The binder covered a largely hydrophobic stretch of helices, strands and loops, edged with charged side chains, on a bifunctional deaminase-reductase C-terminal domain-containing protein from Bacteroidota. All structures and binding effects described here came from prediction, and none was measured.

Target sequence: MKKVKLFIIASIDGYIACPWDDDMEWFAEFPNPSKNDYGYKDFFASADTVIMDELVYNGIMCLDVIWPYKDKETIVVSSFARESKENIRFTTDDAAATITQLKQQGGKDIWLMGGDVIASLFDLVDEMQLVYIPVIHGNNKPLLPEKLKPSQWLLTENKAYDNGVIRLTYERK

Starting binder sequence: MSEEEEEEEERRLEKLKRDGGYFFTTIVLMLQIEYDEDNFKKKLKKVKKKFKKFLMKELEKEKK

Co-folded model of the target and the binder:
């Protein structure tokens, strides 16, 4: 059965970076002379499907980058019907039902990329890869949404990098 | 803008910032790996500017 997976980069005190108020320099300027990808390329290759809400889709489209996920099926959960494109499907269907159907199919895993869908679909998440940058941010945007149901997770992999970054892989018990 | 509208706009902005952080950091990571330091800094600056414009547009949609 396909796994639903998260990949999140955060400070060691549990906050994500955002480009709005110069709140990402602690990540963007953190030294990475060996150009470690912190396991992102392997994570990226492990998924054949990426799921996002329309806000995330529009945000990526505004960045003037080559669509990073063109070799994957992208599912954009939207409130309104939109014309689908090659490898990008806009759906008004219930996201949890969509994931349940995808998990029954063969292939690689499902990347739940972000937005509101993390909070509403967290009970379906099977694996989290957490990359901790060795800085204290202090406060801002928590790496996971608030008010998630309590759950236990098993550490299945960890790696420390030469710049002090650590990656942890947790699977839902 | 009323005090109530200002508080609602701030709540929406905080949500958009969080949602953006989940995808934005992986894009920045790949830019950091793909480009040398000077080109990375140039591309990062452009991407941050575009993301800020995107957020401002999203906030304006609620006022109409």
């Amino acid at each position: 059965m396909k796994k639903v997976k998260l990949f999140i980069i955060a400070s060691i005190d549990g906050y994500i970076a955002c480009p709005w108020d110069d709140d990402m320099e602690w990540f963007a300027e953190f030294p990475n002379p060996s150009k470690n990808d912190y396991g992102y390329k392997d994570f990226f290759a492990s998924a054949d499907t990426v799921i996002m809400d329309e806000l995330v889709y529009n945000g990526i489209m505004c960045l003037d980058v080559i669509w990073p996920y063109k070799d994957k099926e992208t599912i954009v959960v939207s409130s309104f019907a939109r014309e689908s494109k090659e490898n990008i499907r806009f759906t008004t269907d219930d996201a949890a039902a969509t994931i349940t159907q995808l998990k029954q199919q063969g292939g690689k895993d499902i990347w739940l990329m972000g937005g509101d869908v993390i909070a509403s679909l967290f009970d379906l998440v099977d694996e989290m890869q957490l990359v901790y940058i060795p800085v204290i941010h202090g406060n801002n945007k928590p790496l996971l949404p608030e008010k998630l149901k309590p759950s236990q997770w098993l550490l299945t992999e960890n790696k420390a990098y030469d710049n002090g970054v650590i990656r942890l892989t947790y699977e839902r018990k | 803008m009323s005090e109530e509208e200002e508080e609602e706009e701030e709540r929406r902005l905080e949500k958009l910032k969080r949602d953006g952080g989940y995808f934005f950091t992986t894009i920045v990571l790949m830019l950091q790996i793909e480009y040398d330091e000077d080109n990375f800094k140039k591309k990062l600056k452009k991407v941050k500017k575009k993301f800020k414009k995107f957020l401002m547009k999203e906030l304006e949609k609620e006022k109409k």

The binder had two helices. The first laid Y22, F23, F24 and L29 against the target, while the second added F40 and F54 and reached the target's W20 loop. Each step mutated the parent sequence, meaning the best design up to then, and was compared with it. Mutations came in threes, so their individual roles could only be inferred.

Step 1, F23->I/L29->F/K50->E, produced a large predicted loss. In the first helix, F23 had spanned target V56, G59, I60 and M113, whereas the shorter isoleucine reached only V56. F29 added contacts with target I9 and F27, but E50 put a negative charge beside target D64. An underfilled hydrophobic patch and charge repulsion were both plausible causes, and the parent sequence was kept.

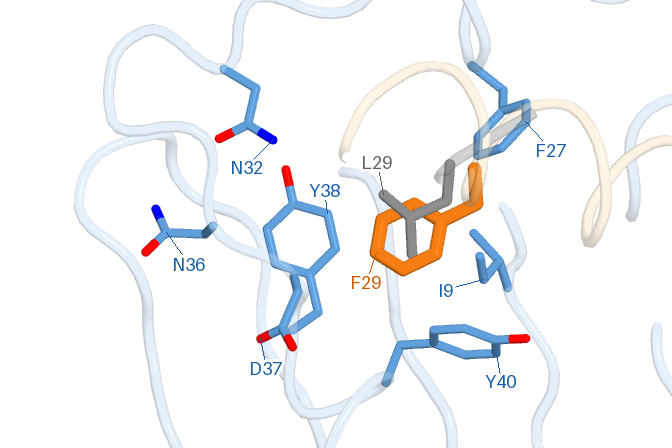
L29->F near target I9, F27, D37, Y38 and Y40, with the old side chain gray, the new one orange and target residues blue. Throughout, dashed lines are the polar contacts of just the one model drawn; the description keeps to bonds found in a majority of the models.

In step 2, K17->Y/T25->A/L44->F left predicted affinity essentially unchanged. Y17 gave up a salt bridge to target D21, but escaped the like charge of target K141 and hydrogen-bonded to target W20. A25 kept the threonine's contacts, and F44 settled against target M24, E25 and A28. These trades may have cancelled, and none was retained.

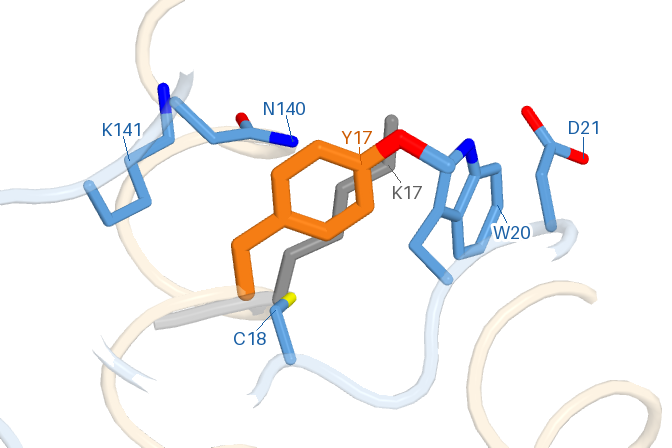
K17->Y beside target C18, W20, D21, N140 and K141.

Step 3 introduced I33->Q/F40->L/F54->E and was expected to reduce affinity sharply. The ring of F54 had covered target L55, N58, G59 and C62, of which glutamate held only N58. L40 lost touch with target A28, and Q33 exchanged packing against target N36 and D37 for a backbone hydrogen bond. Shedding so much nonpolar contact probably explained the drop.

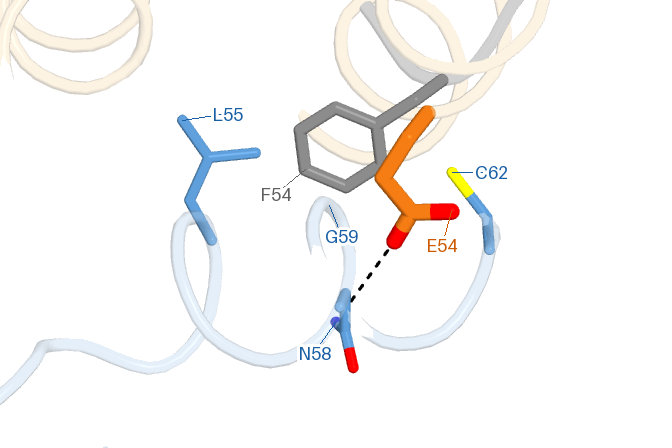
F54->E next to target L55, N58, G59 and C62.

A predicted loss followed Y22->W/T25->W/K52->M in step 4. Both tryptophans touched more of the target, with W25 extending to its A17, C18 and P19. However, W22 lacked the tyrosine's hydrogen bond to the backbone of target L143, and M52 let go of target W20. The larger rings may have crowded the middle of the interface.

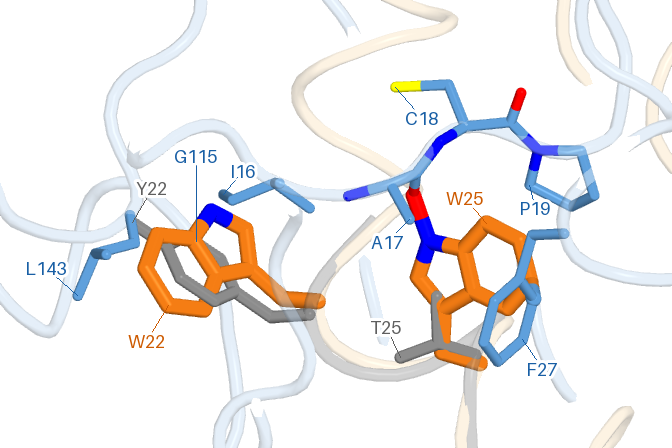
Y22->W/T25->W among target I16, A17, C18, P19, F27, G115 and L143.

For step 5, L16->F/F24->I/K52->S, the prediction was neutral. F16 still lay against target L55, and I24 preserved the contacts with target P19, M24 and L63, suggesting that both sites accepted another hydrophobic shape. S52 only grazed target W20. The parent sequence stayed as it was.

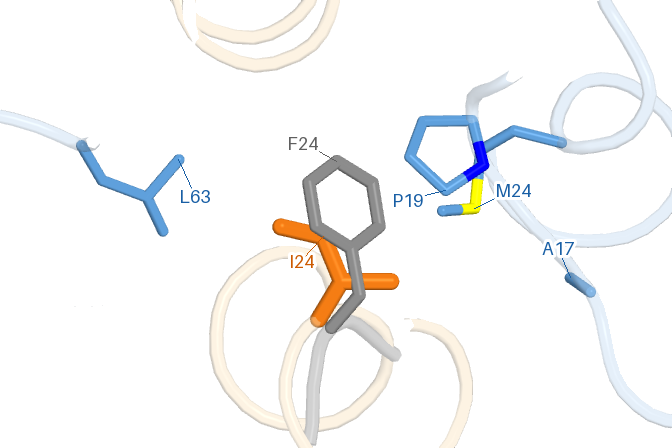
F24->I with target A17, P19, M24 and L63.

F23->V/L29->Y/K50->I, in step 6, was expected to reduce affinity substantially. Like isoleucine before it, V23 reached only target V56. Y29 gained a hydrogen bond to the backbone of target D37, while I50 touched target C62 but no longer L63 or D64. The resemblance to step 1 implicated short, branched residues at position 23, although both steps also put a ring at 29 and removed K50.

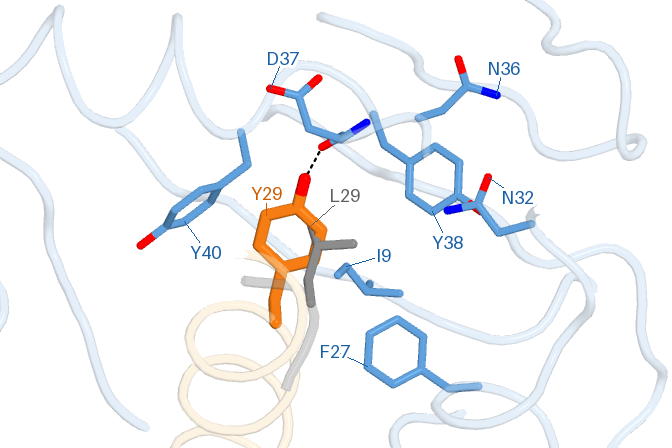
L29->Y near target I9, F27, N32, D37, Y38 and Y40.

Step 7, R18->Y/T25->Q/E37->D, gave a predicted gain. R18 had made little contact, whereas Y18 rested against target I16, K141 and P142 and hydrogen-bonded to the backbone at P142 and L144. Q25 bonded to the backbone of target I9, and D37, in the second helix, formed a salt bridge with target K35. Each supplied a new polar anchor that could have helped, and all three entered the parent sequence.

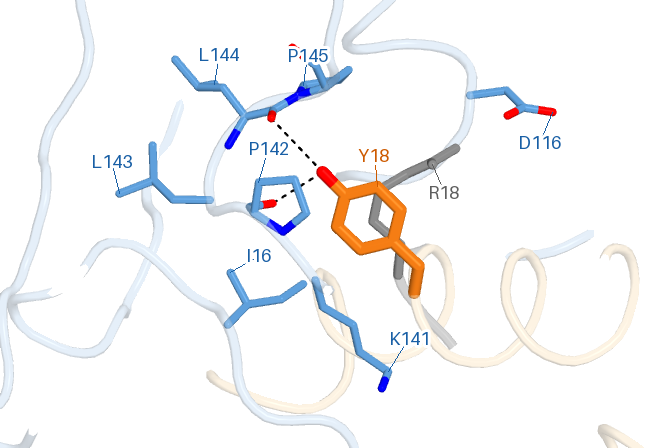
R18->Y alongside target I16, D116, K141, P142 and L144.

Step 8 brought G20->V/F23->M/T26->L, which was expected to enhance affinity. V20 met target L55, where glycine had offered no lasting contact. L26 added target W111 to the threonine's partners, F7 and Y40. The long, flexible M23 retained all the phenylalanine's contacts, suggesting that reach mattered more there than a ring. Fuller hydrophobic packing was the likely benefit, and the set was carried forward.

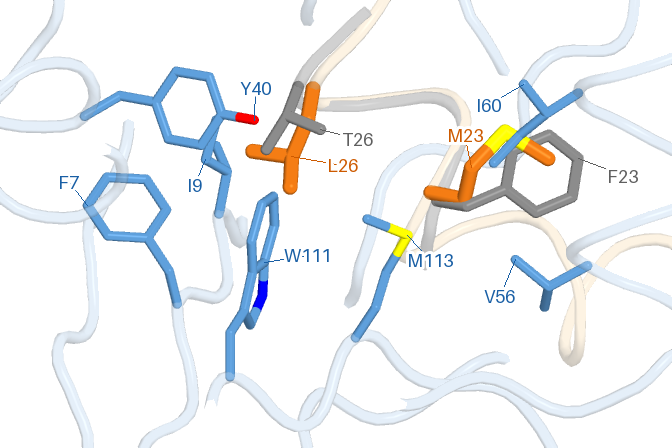
F23->M/T26->L amid target F7, I9, Y40, V56, I60, W111 and M113.

With K17->S/D19->Q/F51->Q, step 9 registered a predicted gain. Neutral Q19 lay against target L55 and D116, removing the like-charge pairing of binder D19 with target D116. S17 hydrogen-bonded to the backbone of target W20. Q51 kept contact with target P19, added L63 and bonded to the backbone of G59. Less repulsion and new hydrogen bonds may have outweighed the salt bridges lost by binder E14 and K15. This became the parent sequence.

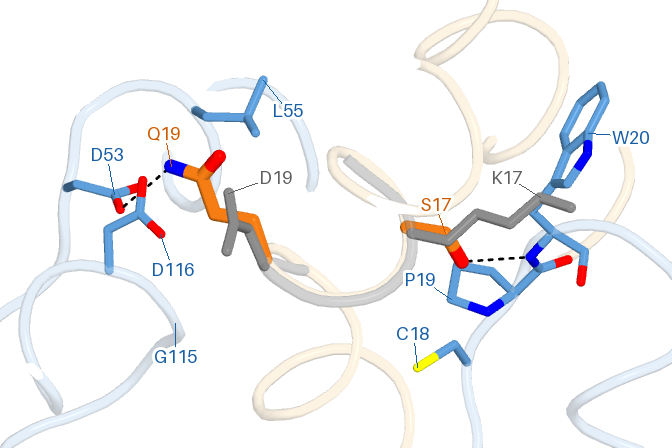
K17->S/D19->Q near target P19, W20, D53, L55, G115 and D116.

In step 10, L13->M/E14->D/V28->W led to a predicted loss. M13 stayed on target W20, and D14 traded a hydrogen bond to target N140 for a salt bridge with K141. W28 spread onto target A17, C18 and P19, while binder F24 lost target M24 and binder E10 lost its hydrogen bond to target W20. The bulky ring may have disturbed nearby packing.

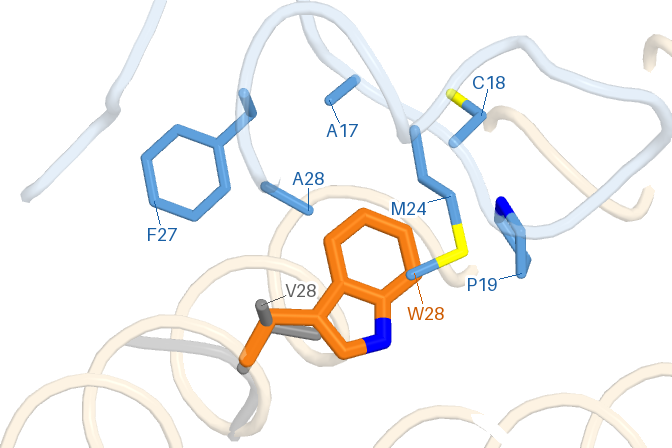
V28->W facing target A17, C18, P19, M24, F27 and A28.

Predicted affinity held steady in step 11, I33->V/L44->F/K50->R. V33 remained against target D37, though not K35. R50 kept a positive charge near target D64 and added a hydrogen bond to the backbone of C62. F44 again enlarged its contact with the target's M24 to A28 helix without evident benefit, and the mutations were dropped.

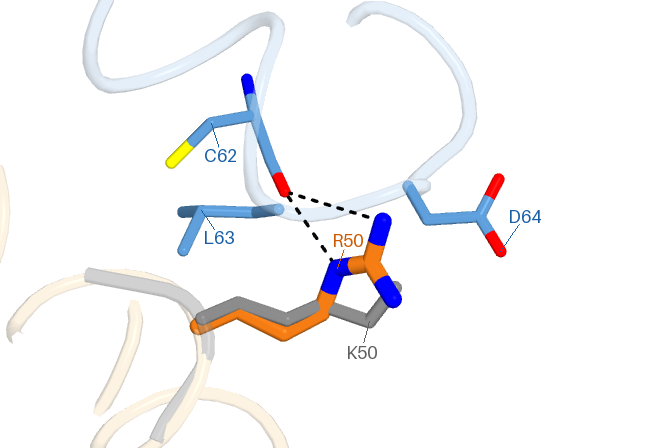
K50->R beside target C62, L63 and D64.

Step 12 combined Q19->I/F24->Y/I33->K, and the predicted loss was large. Y24 shifted toward target C18 and away from M24 and L63, perhaps because its hydroxyl suited that nonpolar site poorly. K33 scarcely reached target K35 and D37, where isoleucine had packed. I19 kept the glutamine's neighbours and added target G115, but offered no polar group to target D116.

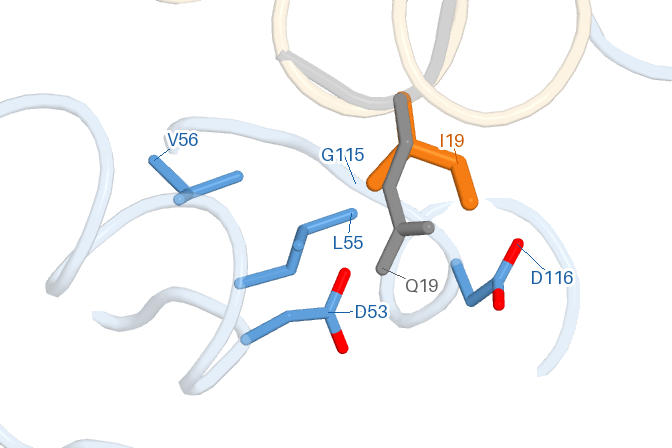
Q19->I with target D53, L55, V56, G115 and D116.

Y18->F/Q25->H/F54->S was expected to reduce affinity greatly in step 13. Without the hydroxyl, F18 lost the hydrogen bond to the backbone of target P142. S54 touched only target C62, uncovering L55, N58 and G59. H25 kept the bond to target I9 and added another to the backbone of A17, so the contacts pointed more toward positions 18 and 54, though strain from the histidine remained possible.

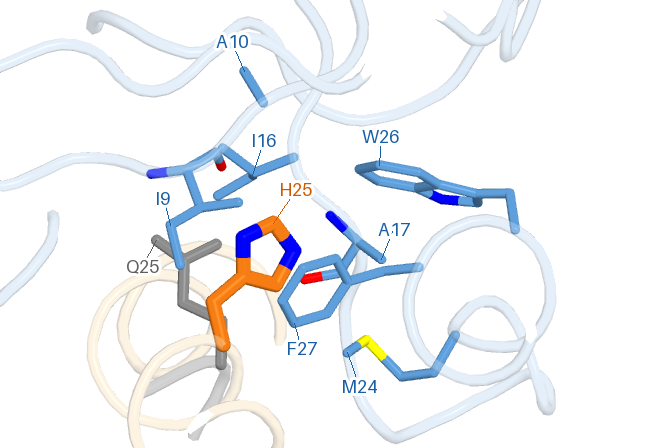
Q25->H among target I9, I16, A17, M24, W26 and F27.

Step 14, M23->H/Y35->Q/K48->Q, made no real difference to the prediction. H23 left target V56 and G59 but still reached I60 and M113, and it hydrogen-bonded to Y69. Q48 replaced a salt bridge to target E25 with bonds to the backbone of P19 and D21. In the binder's loop, Q35 lost a backbone hydrogen bond to target K35. The exchanges apparently balanced, and the parent sequence stood.

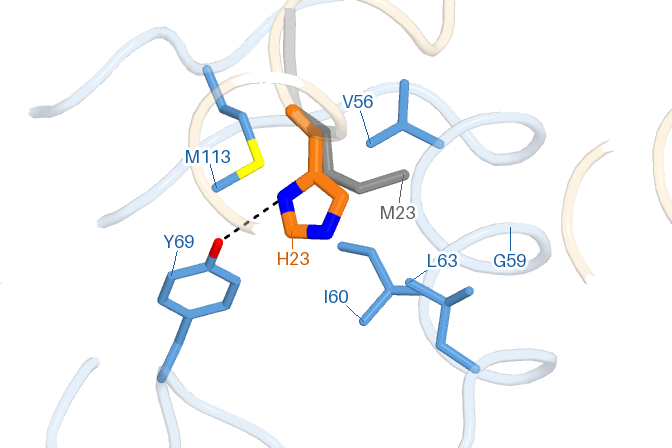
M23->H near target V56, G59, I60, Y69 and M113.

Step 15 tested Y18->K/Q19->N/L26->Q and returned a predicted loss. Polar Q26 no longer touched target F7 and I9, a hydrophobic spot on the strands that leucine had filled. K18 still bonded to the backbone of target P142 but brought a positive charge beside K141. N19 hydrogen-bonded to target D116 while leaving L55. Reduced nonpolar packing may have outweighed the added polar contacts.

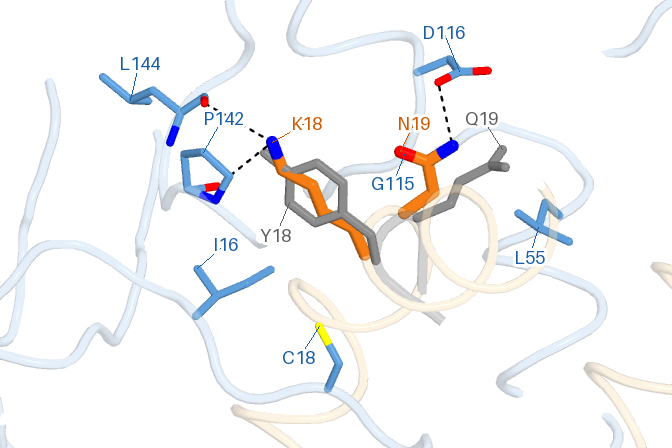
Y18->K/Q19->N beside target I16, L55, G115, D116, P142 and L144.

In step 16, Y22->G/V28->T/K48->N was expected to reduce affinity. Y22 had sat among target I8, I16, G114 and I118 and bonded to the backbone of L143. Glycine gave up nearly all of this and probably made the helix less stable too. T28 slipped from target M24 toward A28, and N48 lost the salt bridge to target E25 with nothing in its place.

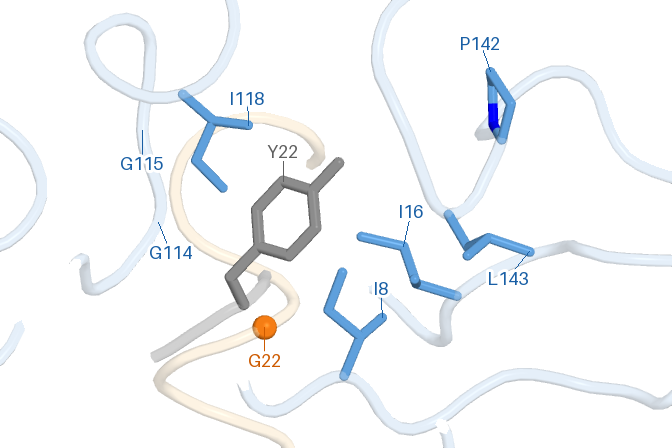
Y22->G amid target I8, I16, G114, I118 and L143.

A large predicted loss came with Q19->W/G21->I/I33->Q in step 17. G21 had sat close to the target loop from I16 to P19, and isoleucine pushed a branched side chain into that space. W19 touched only target G115, while binder L16 lost target L55 and binder S17 lost its bond to target W20. This suggested that added bulk had displaced the helix, with Q33's new bonds to the backbone of target K35 and N36 unable to compensate.

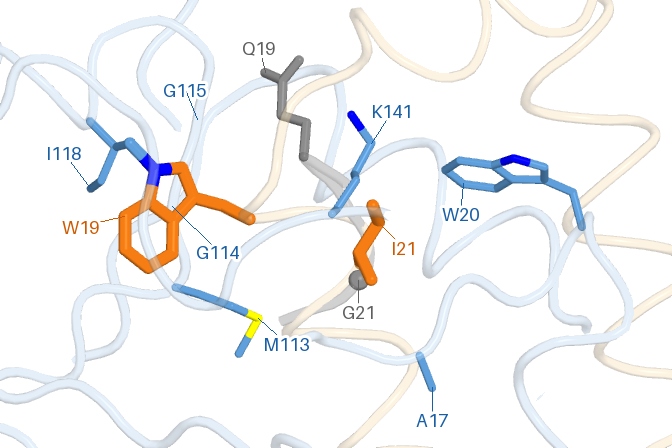
Q19->W/G21->I near target A17, W20, G114, G115 and K141, with the old binder overlaid on the new pose.

Step 18, Y18->E/Q32->W/F40->K, yielded a predicted loss. E18 touched only target K141, giving up I16 and the backbone bond to P142. W32 rested against target A28 and E29 but lost the hydrogen bonds to N32 and K35. K40 did not hold target A28 as phenylalanine had. Any of these lost anchors could have contributed.

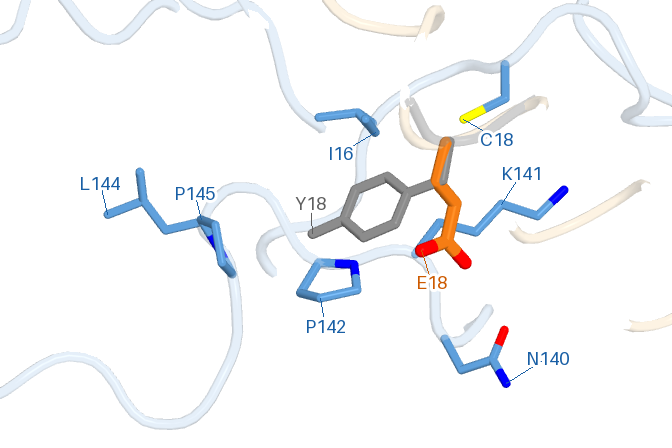
Y18->E next to target I16, N140, K141, P142 and L144.

Step 19 made Q25->M/L26->F/V28->I, which was expected to reduce affinity. M25 touched more target residues, but its side chain could not hydrogen-bond to the backbone of target I9. F26 also lost contact with that residue, while I28 added target A28. As with the earlier tryptophans, extra hydrophobic bulk in this part of the helix seemed to fit less well.

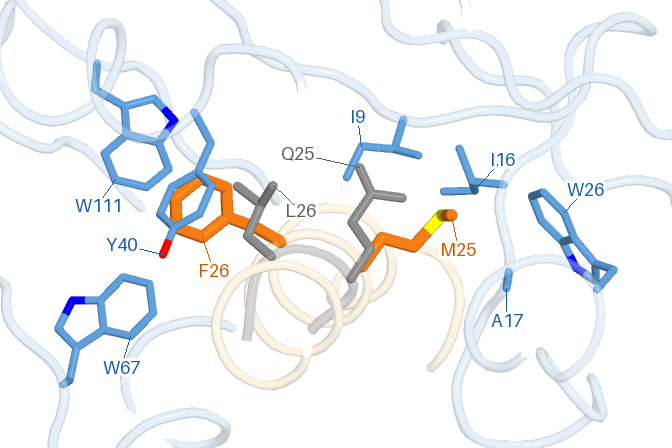
Q25->M/L26->F among target I9, I16, A17, W26, Y40 and W111.

The best design overall was the one from step 9, carrying K17->S/R18->Y/D19->Q/G20->V/F23->M/T25->Q/T26->L/E37->D/F51->Q. It showed a large predicted gain over the starting binder, and its interface was modelled with confidence.

Final binder sequence: MSEEEEEEEERRLEKLSYQVGYMFQLIVLMLQIEYDDDNFKKKLKKVKKKQKKFLMKELEKEKK

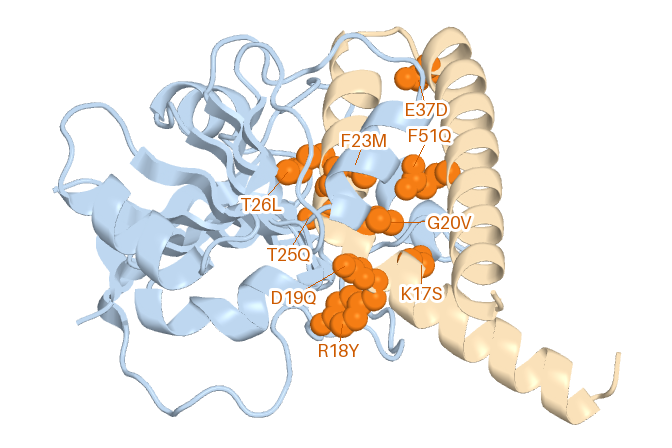
The final complex, with the target pale blue, the binder pale orange and side chains that differ from the start as orange spheres.

The predictions favored a first helix that combined closely fitted hydrophobic side chains with hydrogen bonds to the target's backbone. On the binder, that meant tyrosines at 18 and 22 for the target's P142 and L143 loop, glutamine at 25 for target I9, and serine at 17 for target W20. Position 23 appeared to need enough reach for target I60 and M113, which methionine, phenylalanine and histidine provided. Valine suited 20 and 28, leucine suited 26, and nonpolar residues suited 24 and 33. Glutamine was preferred at 19, beside acidic target D116. In the second helix, the predictions favored phenylalanine at 40 and 54, aspartate at 37, glutamine at 51 and a positive charge at 50.

The features to avoid, each seen only alongside other mutations, were short branched residues at 23, added bulk at 21, large rings at 19, 25, 28 or 29, polar replacements at 24, 26, 33 or 54, and acidic side chains beside target D64 or D116. Touching more of the target was often not enough for a predicted gain, particularly when an existing hydrogen bond or hydrophobic contact was given up.